Designing a minibinder for a TraR/DksA C4-type zinc finger protein from Acidimicrobiia

Target sequence: MAPLTDTERSGLRDQLLDERVRMERQLASLERNFAELVESADLQPPDDEHDPDATTAYDRAQITSLATATRAQLVNVDRALAAIEDGLYGACERCGRSIGVARLQALPAATRCVTCAATG

Starting binder, 91 residues: SRKSRRKFLANQIYDVYMPDIEDLIRRFERVGGGDEEDVKKARELLERAKELVEKGDVEQLEAIKAELEGFILEKMVGLEEQIKKKEAELQ

Predicted starting complex, target first:
Amino acid sequence: MAPLTDTERSGLRDQLLDERVRMERQLASLERNFAELVESADLQPPDDEHDPDATTAYDRAQITSLATATRAQLVNVDRALAAIEDGLYGACERCGRSIGVARLQALPAATRCVTCAATG
Amino acid sequence: SRKSRRKFLANQIYDVYMPDIEDLIRRFERVGGGDEEDVKKARELLERAKELVEKGDVEQLEAIKAELEGFILEKMVGLEEQIKKKEAELQ
């Protein structure tokens, strides 16, 4: 119910900055691994002994899914950082009520309170 | 090739799944009551993954990747429950 203290807001900002670095690094690794998979498939013809075409397609789908999720998380992190700069951080984007300190400490990039997050 | 497959798996484990586990541990600590047994298991998985990234074969890397994926999925559900519990206590 109480608004975030300056100390809490500063700590959450630091957590968001750390999270952005981690996700940028993760995304770069996923993109490199994807490129290596494509390059490897171009250099080797299909080999039925290990069924590499099926394994490679599965891996590409998994990387794509992970990268999409990581990009969505980066968007949320950047939105949360912008909200801190604008003085709006901690308010649910759907209903306007407080997201809550406990939720923000576990999920600093959350943009919705528990109720609005659950209704989709 | 098996060498390329090994490198792919090791990179994915080291660059994606292991940091995801470390981040999950930190999130439990921020909520103020992460299950001590879950943190212990996460740290054991990290140590096994670190060894297998350096020395494991393809089959061992596939197995630890599946363990890491399952642990992350299961414990994200547990994190949501702990957040709800903490929010109820603060009201």
């Amino acid at each position: 119910m109480a608004p975030l203290t300056d100390t809490e807001r500063s700590g959450l900002r630091d957590q968001l900055l750390d999270e952005r670095v981690r996700m940028e690094r993760q995304l770069a690794s996923l993109e490199r691994n994807f490129a290596e998979l494509v390059e490897s498939a171009d250099l080797q013809p299909p080999d039925d002994e290990h069924d590499p075409d099926a394994t490679t397609a599965y891996d590409r789908a998994q990387i794509t899914s992970l990268a999409t999720a990581t990009r969505a998380q980066l968007v949320n992190v950047d939105r949360a950082l912008a909200a801190i700069e604008d003085g709006l951080y901690g308010a649910c984007e759907r209903c306007g009520r407080s997201i809550g300190v406990a939720r923000l400490q576990a999920l600093p990039a959350a943009t919705r309170c528990v109720t609005c997050a659950a209704t989709g | 090739s098996r060498k390329s497959r090994r490198k792919f798996l090791a990179n994915q484990i080291y660059d994606v799944y292991m940091p995801d586990i470390e981040d999950l541990i930190r999130r439990f600590e921020r909520v103020g009551g992460g299950d001590e047994e879950d943190v212990k298991k996460a740290r054991e998985l990290l140590e096994r993954a670190k060894e297998l990234v350096e020395k494991g074969d393809v089959e061992q890397l596939e197995a630890i990747k599946a363990e890491l994926e399952g642990f992350i999925l299961e414990k994200m559900v547990g994190l949501e429950e702990q957040i709800k519990k903490k929010e109820a206590e603060l009201q």

The site has two parts. Binder helix 1 lies along a helical surface that includes target E19, R22, Q26, L30, D59 and Q62. The end of that helix and part of helix 3 meet a second patch, around target A102, R103, A106 and L107.

All structures and outcomes here come from computation, and none was measured experimentally. Each trial mutates the current lead, meaning the best binder so far, and is compared with it. Residues belong to the binder unless marked as the target's.

1. R30→Q, E80→Q and L90→A. In the starting design, R30 hydrogen-bonds to target Q15 and rests against target Q105, E80 forms a salt bridge with target R103, and L90 grazes target A102. Computed binding drops sharply. The variant cannot be placed reliably, perhaps because two charged side chains that contact the target are neutralized together.

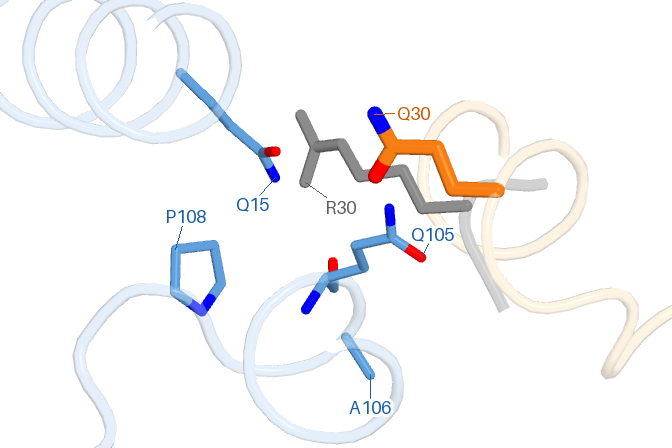
R30→Q near target Q15, Q105, A106 and P108, with the old side chain gray, the new one orange and target residues blue. Here and below, any dashes link polar atoms that lie close in one sampled model; only those that persist from model to model count as bonds in the text.

2. D23→N, L79→E and E80→D. D23 pairs with target R22 while sitting near the like charge of target E19, L79 brushes target A106 and L107, and E80 pairs with target R103. This variant is predicted to bind worse. It docks differently, and none of the new residues holds a contact. Losing both salt bridges is a plausible cause.

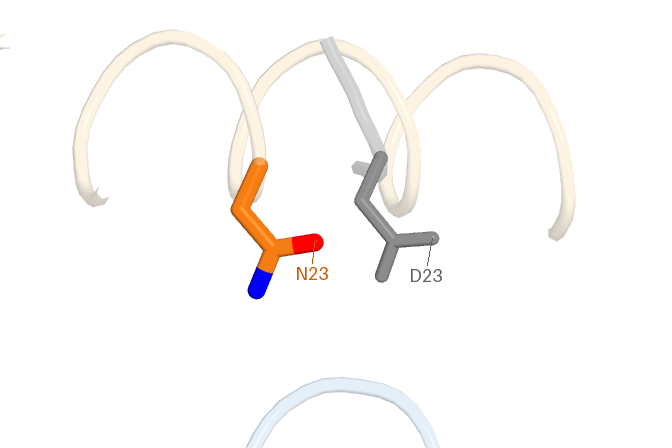
D23→N, with the old binder overlaid on the variant's pose.

3. L90→E changes only the leucine that grazes target A102. Computed binding goes down. The glutamate finds no lasting partner, and I83 loses its packing against target L107, so the leucine may help seat the end of helix 3.

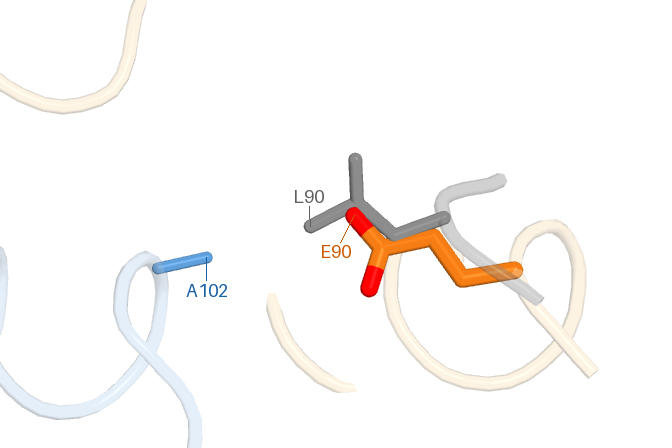
L90→E beside target A102.

4. V16→Y replaces a helix 1 valine lying against target Q26 and L30. The variant outperforms the start in silico and becomes the current lead. Y16 keeps both contacts, reaches target L66 and adds a backbone hydrogen bond to target Q26. The ring probably spans the two target leucines in a way the short valine cannot.

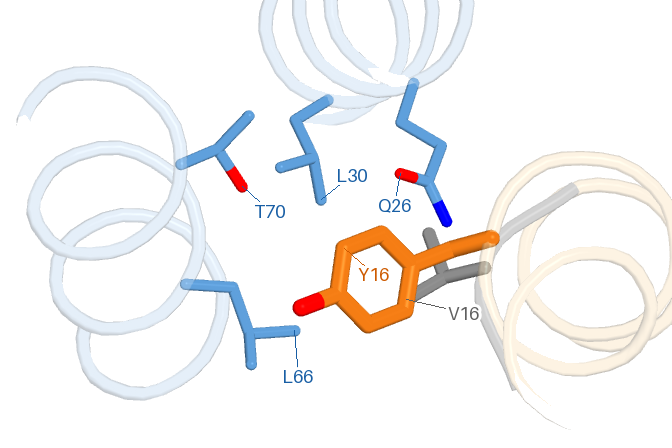
V16→Y among target Q26, L30, L66 and T70.

5. S4→R, D20→E and E87→Q. S4 has no stable partner, D20 bonds with target R22 and Q26, and E87 lightly touches target I99, A102, R103 and V114. Computed binding goes up, and all three mutations are kept. R4 hydrogen-bonds to target S40 and Q87 to the backbone of target I99, while E20 preserves the aspartate's interactions. The added hydrogen bonds may explain the gain, though no mutation is tested alone.

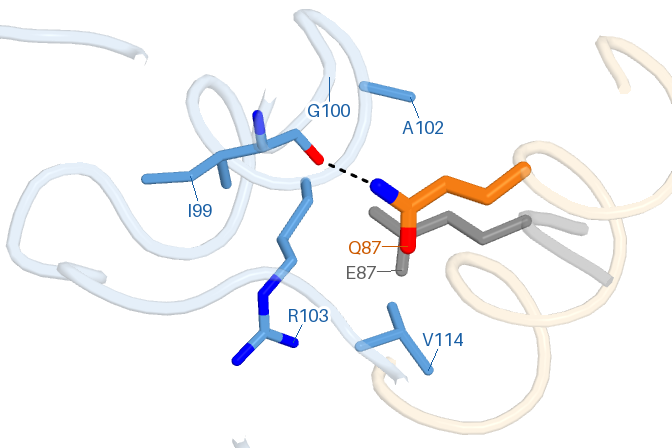
E87→Q near target I99, G100, A102, R103 and V114.

6. N11→F, Q12→I and F71→I. N11 skims target N33, Q12 hydrogen-bonds to target Q62, and F71 makes no consistent target contact. The result is predicted to bind far worse. Of the new residues, only I12 engages, against target N33 and I63. The binder shifts, gaining helix 3 contacts while F8 leaves target L37, D59 and I63. That trade appears costly.

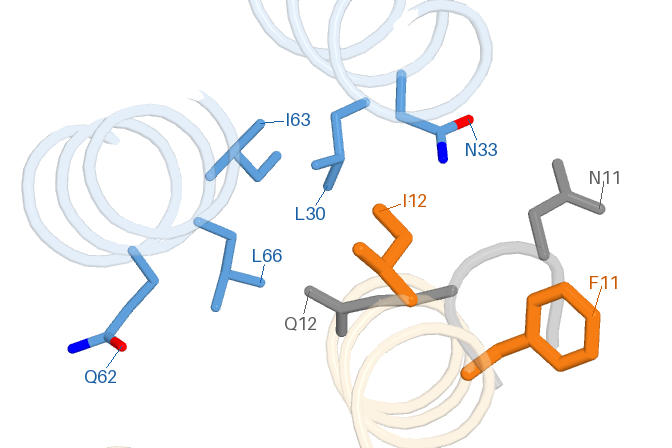
Q12→I and N11→F near target L30, N33, Q62, I63 and L66.

7. Y17→N, E20→D and V53→A. Y17 hydrogen-bonds to target Q62, E20 bonds with target R22 and Q26, and V53 in helix 2 has no regular target partner. This combination underperforms badly in silico, with no dependable placement. Aspartate served at position 20 in earlier leads, which casts suspicion on the lost ring at 17 or altered packing around 53.

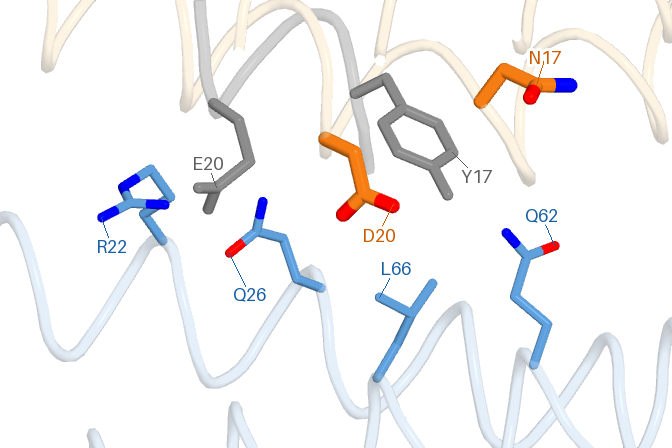
E20→D and Y17→N, overlaid on the earlier pose near target R22, Q26, Q62 and L66.

8. Q12→L, Y16→N and E20→N. Q12 bonds to target Q62, Y16 covers target Q26, L30 and L66, and E20 engages target R22 and Q26. Computed binding falls. L12 packs against target L30, N33 and I63, but N16 no longer reaches target L66, and N20 offers hydrogen bonds without a salt bridge. The binder shifts and F8 loses contacts, so the new packing apparently fails to cover the losses.

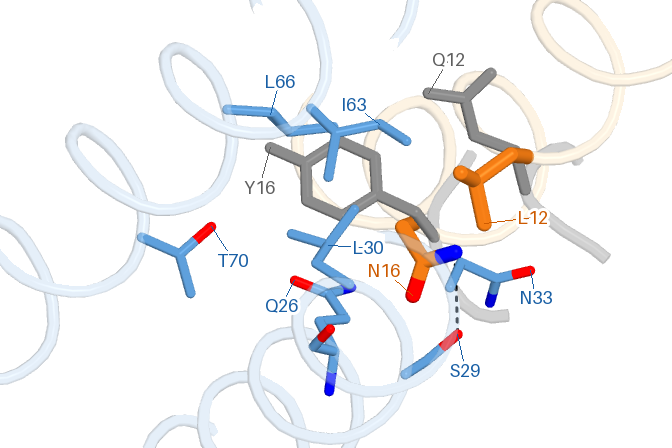
Y16→N and Q12→L near target Q26, S29, L30, N33, I63 and L66.

9. E20→W, R30→H and E69→W. The original residues all make hydrogen bonds, to target Q26, Q15 and Q62 respectively, and E20 also pairs with target R22. The variant is predicted to bind much worse. Both tryptophans make only glancing contact, H30 retains just target Q105, and Q12 loses its bond to target Q62. Bulk seems a poor substitute for these polar interactions.

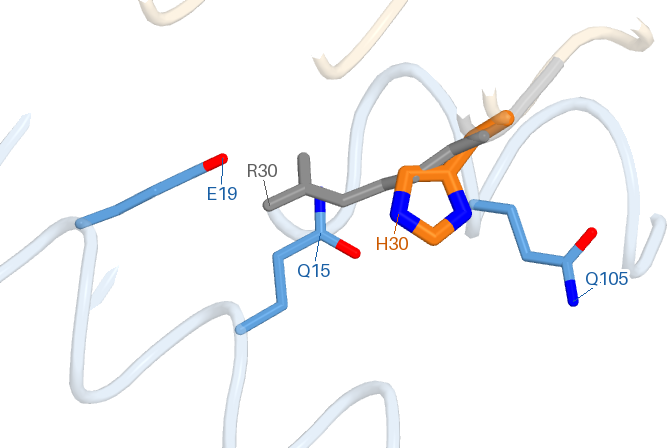
R30→H beside target Q15, E19 and Q105.

10. R5→K, Y16→E and I83→S. R5 forms a salt bridge with target D59, Y16 lies across target Q26, L30 and L66, and I83 nestles against target R103, A106 and L107. Computed binding goes down steeply, and no trustworthy complex emerges. Putting polar side chains against hydrophobic surface in both parts of the site is a likely reason.

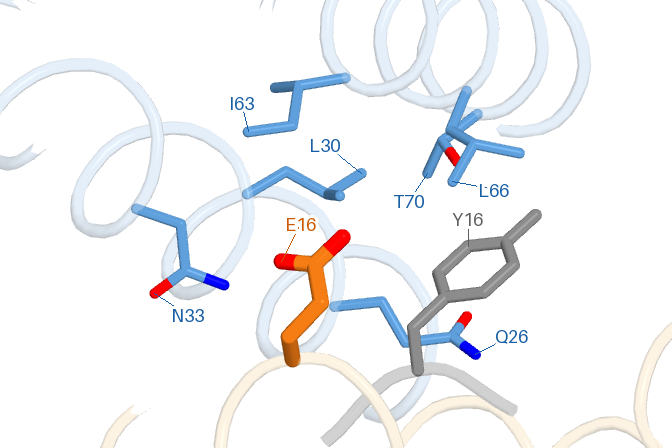
Y16→E, overlaid on the earlier pose near target Q26, L30, I63 and L66.

11. R30→K, K65→Y and K84→D. R30 contacts target Q15 and Q105, K65 hydrogen-bonds to target Q62, and K84 leans on target V114. In silico, the variant underperforms by a wide margin. Its position on the target is uncertain, so contacts cannot tell us which mutation matters.

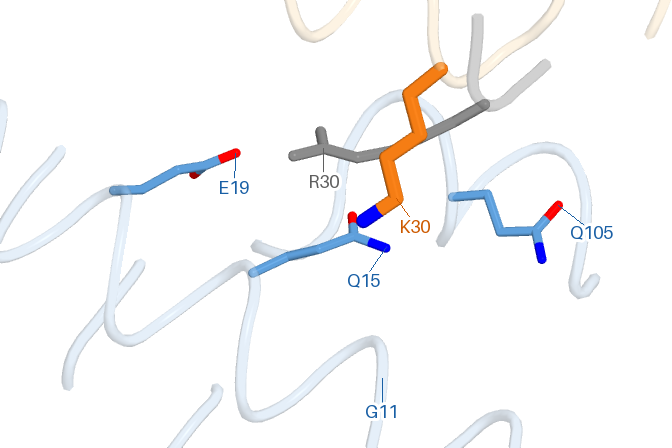
R30→K, overlaid on the earlier pose near target G11, Q15, E19 and Q105.

12. N11→F, now alone, replaces the asparagine that skims target N33. It is predicted to bind far worse. The binder adopts another pose, in which F11 has no stable partner. This mutation could therefore account for much of trial 6, although the faint original contact does not explain such sensitivity.

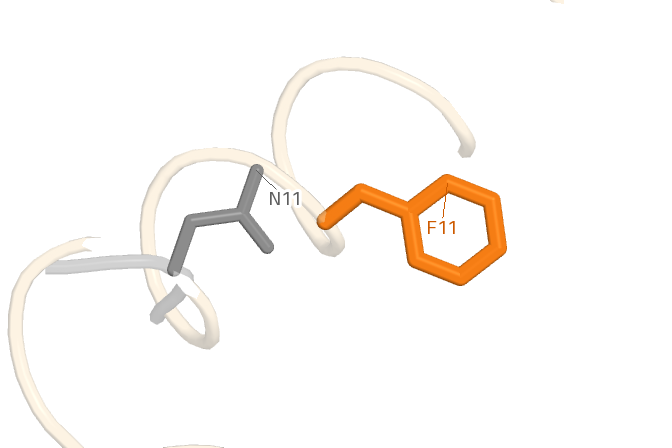
N11→F, with the old binder overlaid on the variant's pose.

13. Y17→F, E37→P and K55→N. Y17 hydrogen-bonds to target Q62, while E37 and K55 in helix 2 have no persistent target contacts. This variant is predicted to bind better and becomes the current lead. F17 packs against target L66, R27 gains packing on target A106, and E80 regains its salt bridge with target R103, though R30 loses its hydrogen bond to target Q15. A ring without the hydroxyl may suit the target leucine, but the helix 2 mutations could also contribute.

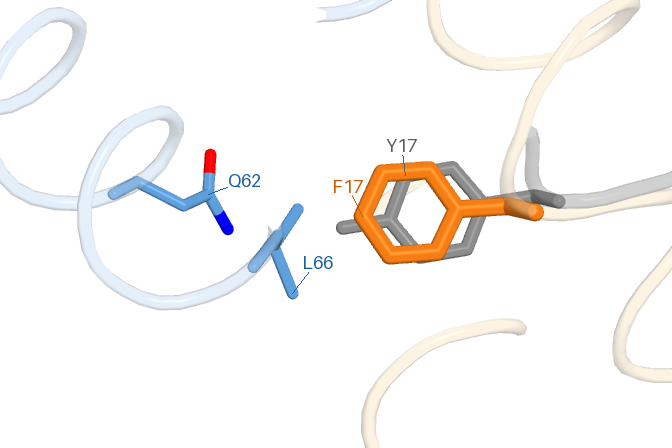
Y17→F beside target Q62 and L66.

14. F8→W, F17→M and L79→A. F8 sits among target N33, L37, D59 and I63, F17 rests on target L66, and L79 on target A106. Computed binding plunges, leaving no reliable pose. Tryptophan may crowd its niche while the other two mutations weaken packing, but these effects are not separated.

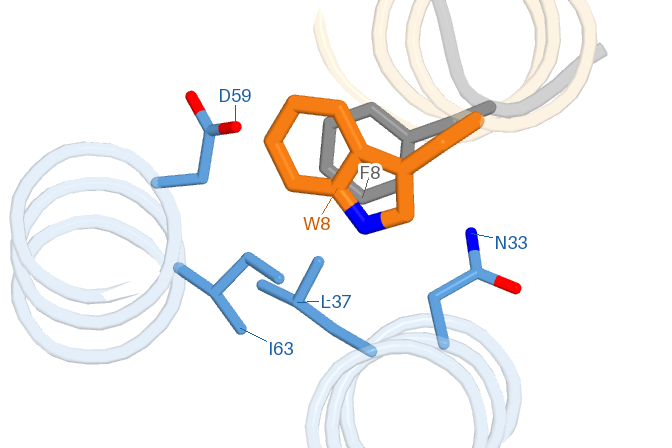
F8→W among target N33, L37, D59 and I63.

15. S1→A, R27→W and R30→I. S1 brushes target Q44, R27 pairs with target E19 and hydrogen-bonds to the backbone of target A106, and R30 lies against target Q15 and Q105. The variant underperforms heavily in silico. W27 keeps only packing on target A106, and A1 and I30 hold no contacts. R26 picks up target E19, but probably cannot replace an arginine linking both parts of the site.

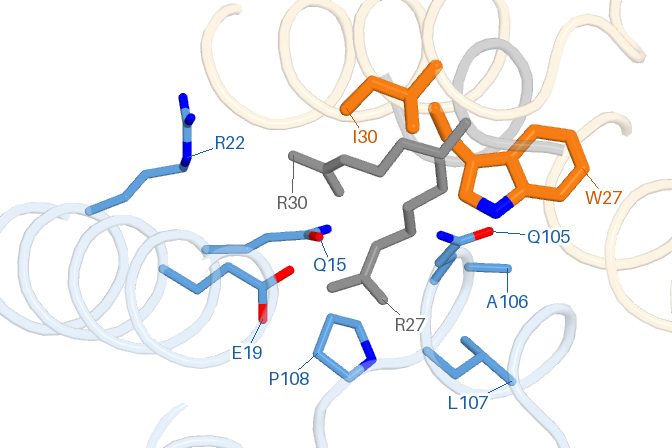
R27→W and R30→I near target Q15, E19, R22, Q105 and A106.

16. D15→N alters an aspartate that touches and hydrogen-bonds to target S29. Computed binding goes far down. The binder sits differently, with N15 only grazing target Q26. The two side chains are nearly the same size, so the charge or hydrogen-bond acceptors of the carboxylate likely matter.

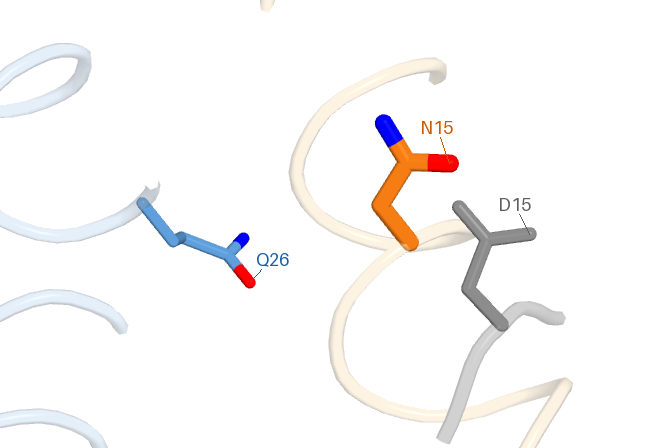
D15→N near target Q26, with the old binder overlaid on the variant's pose.

The best design overall comes from trial 13 and carries S4→R, V16→Y, Y17→F, D20→E, E37→P, K55→N and E87→Q. It is predicted to bind far better than the start, with a confidently modelled interface.

Final sequence: SRKRRRKFLANQIYDYFMPEIEDLIRRFERVGGGDEPDVKKARELLERAKELVENGDVEQLEAIKAELEGFILEKMVGLEEQIKKKQAELQ

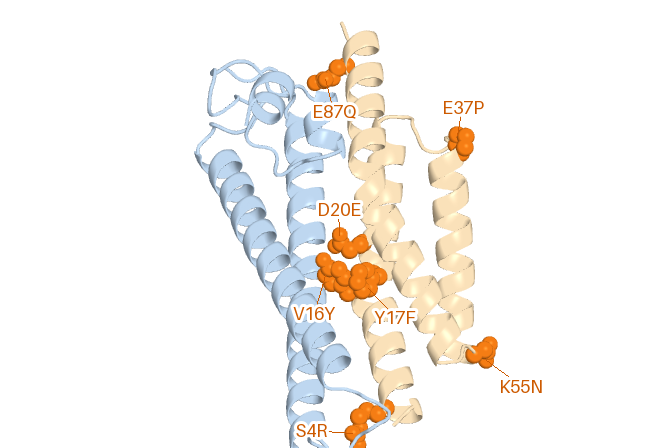
The final complex, with the target pale blue, the binder pale orange and side chains that differ from the start as orange spheres.

For this target, the predictions favor aromatic packing along helix 1: F8 against target L37 and I63, Y16 across target L30 and L66, and F17 against target L66. Of these, only Y16 is supported by a single mutation. At the second patch, they favor keeping aliphatic L79 and I83 on target A106, with acidic E80 facing target R103.

Around that packing, the modelled interface uses matched polar groups. Arginines at 5 and 27 face target D59 and E19, acids at 20 and 23 face target R22, and aspartate at 15 meets target S29. R4 reaches target S40, R30 lies along target Q15 and Q105, and Q12, K65 and E69 hydrogen-bond to target Q62.

The predictions argue most directly against N11→F, D15→N and L90→E, each unfavorable alone, so even faint contacts and conservative swaps deserve care. With less certainty, since those mutations come in groups, they also disfavor smaller polar residues at 16, 17 and 83, and bulky rings in place of the charged side chains at 20, 27, 65 and 69.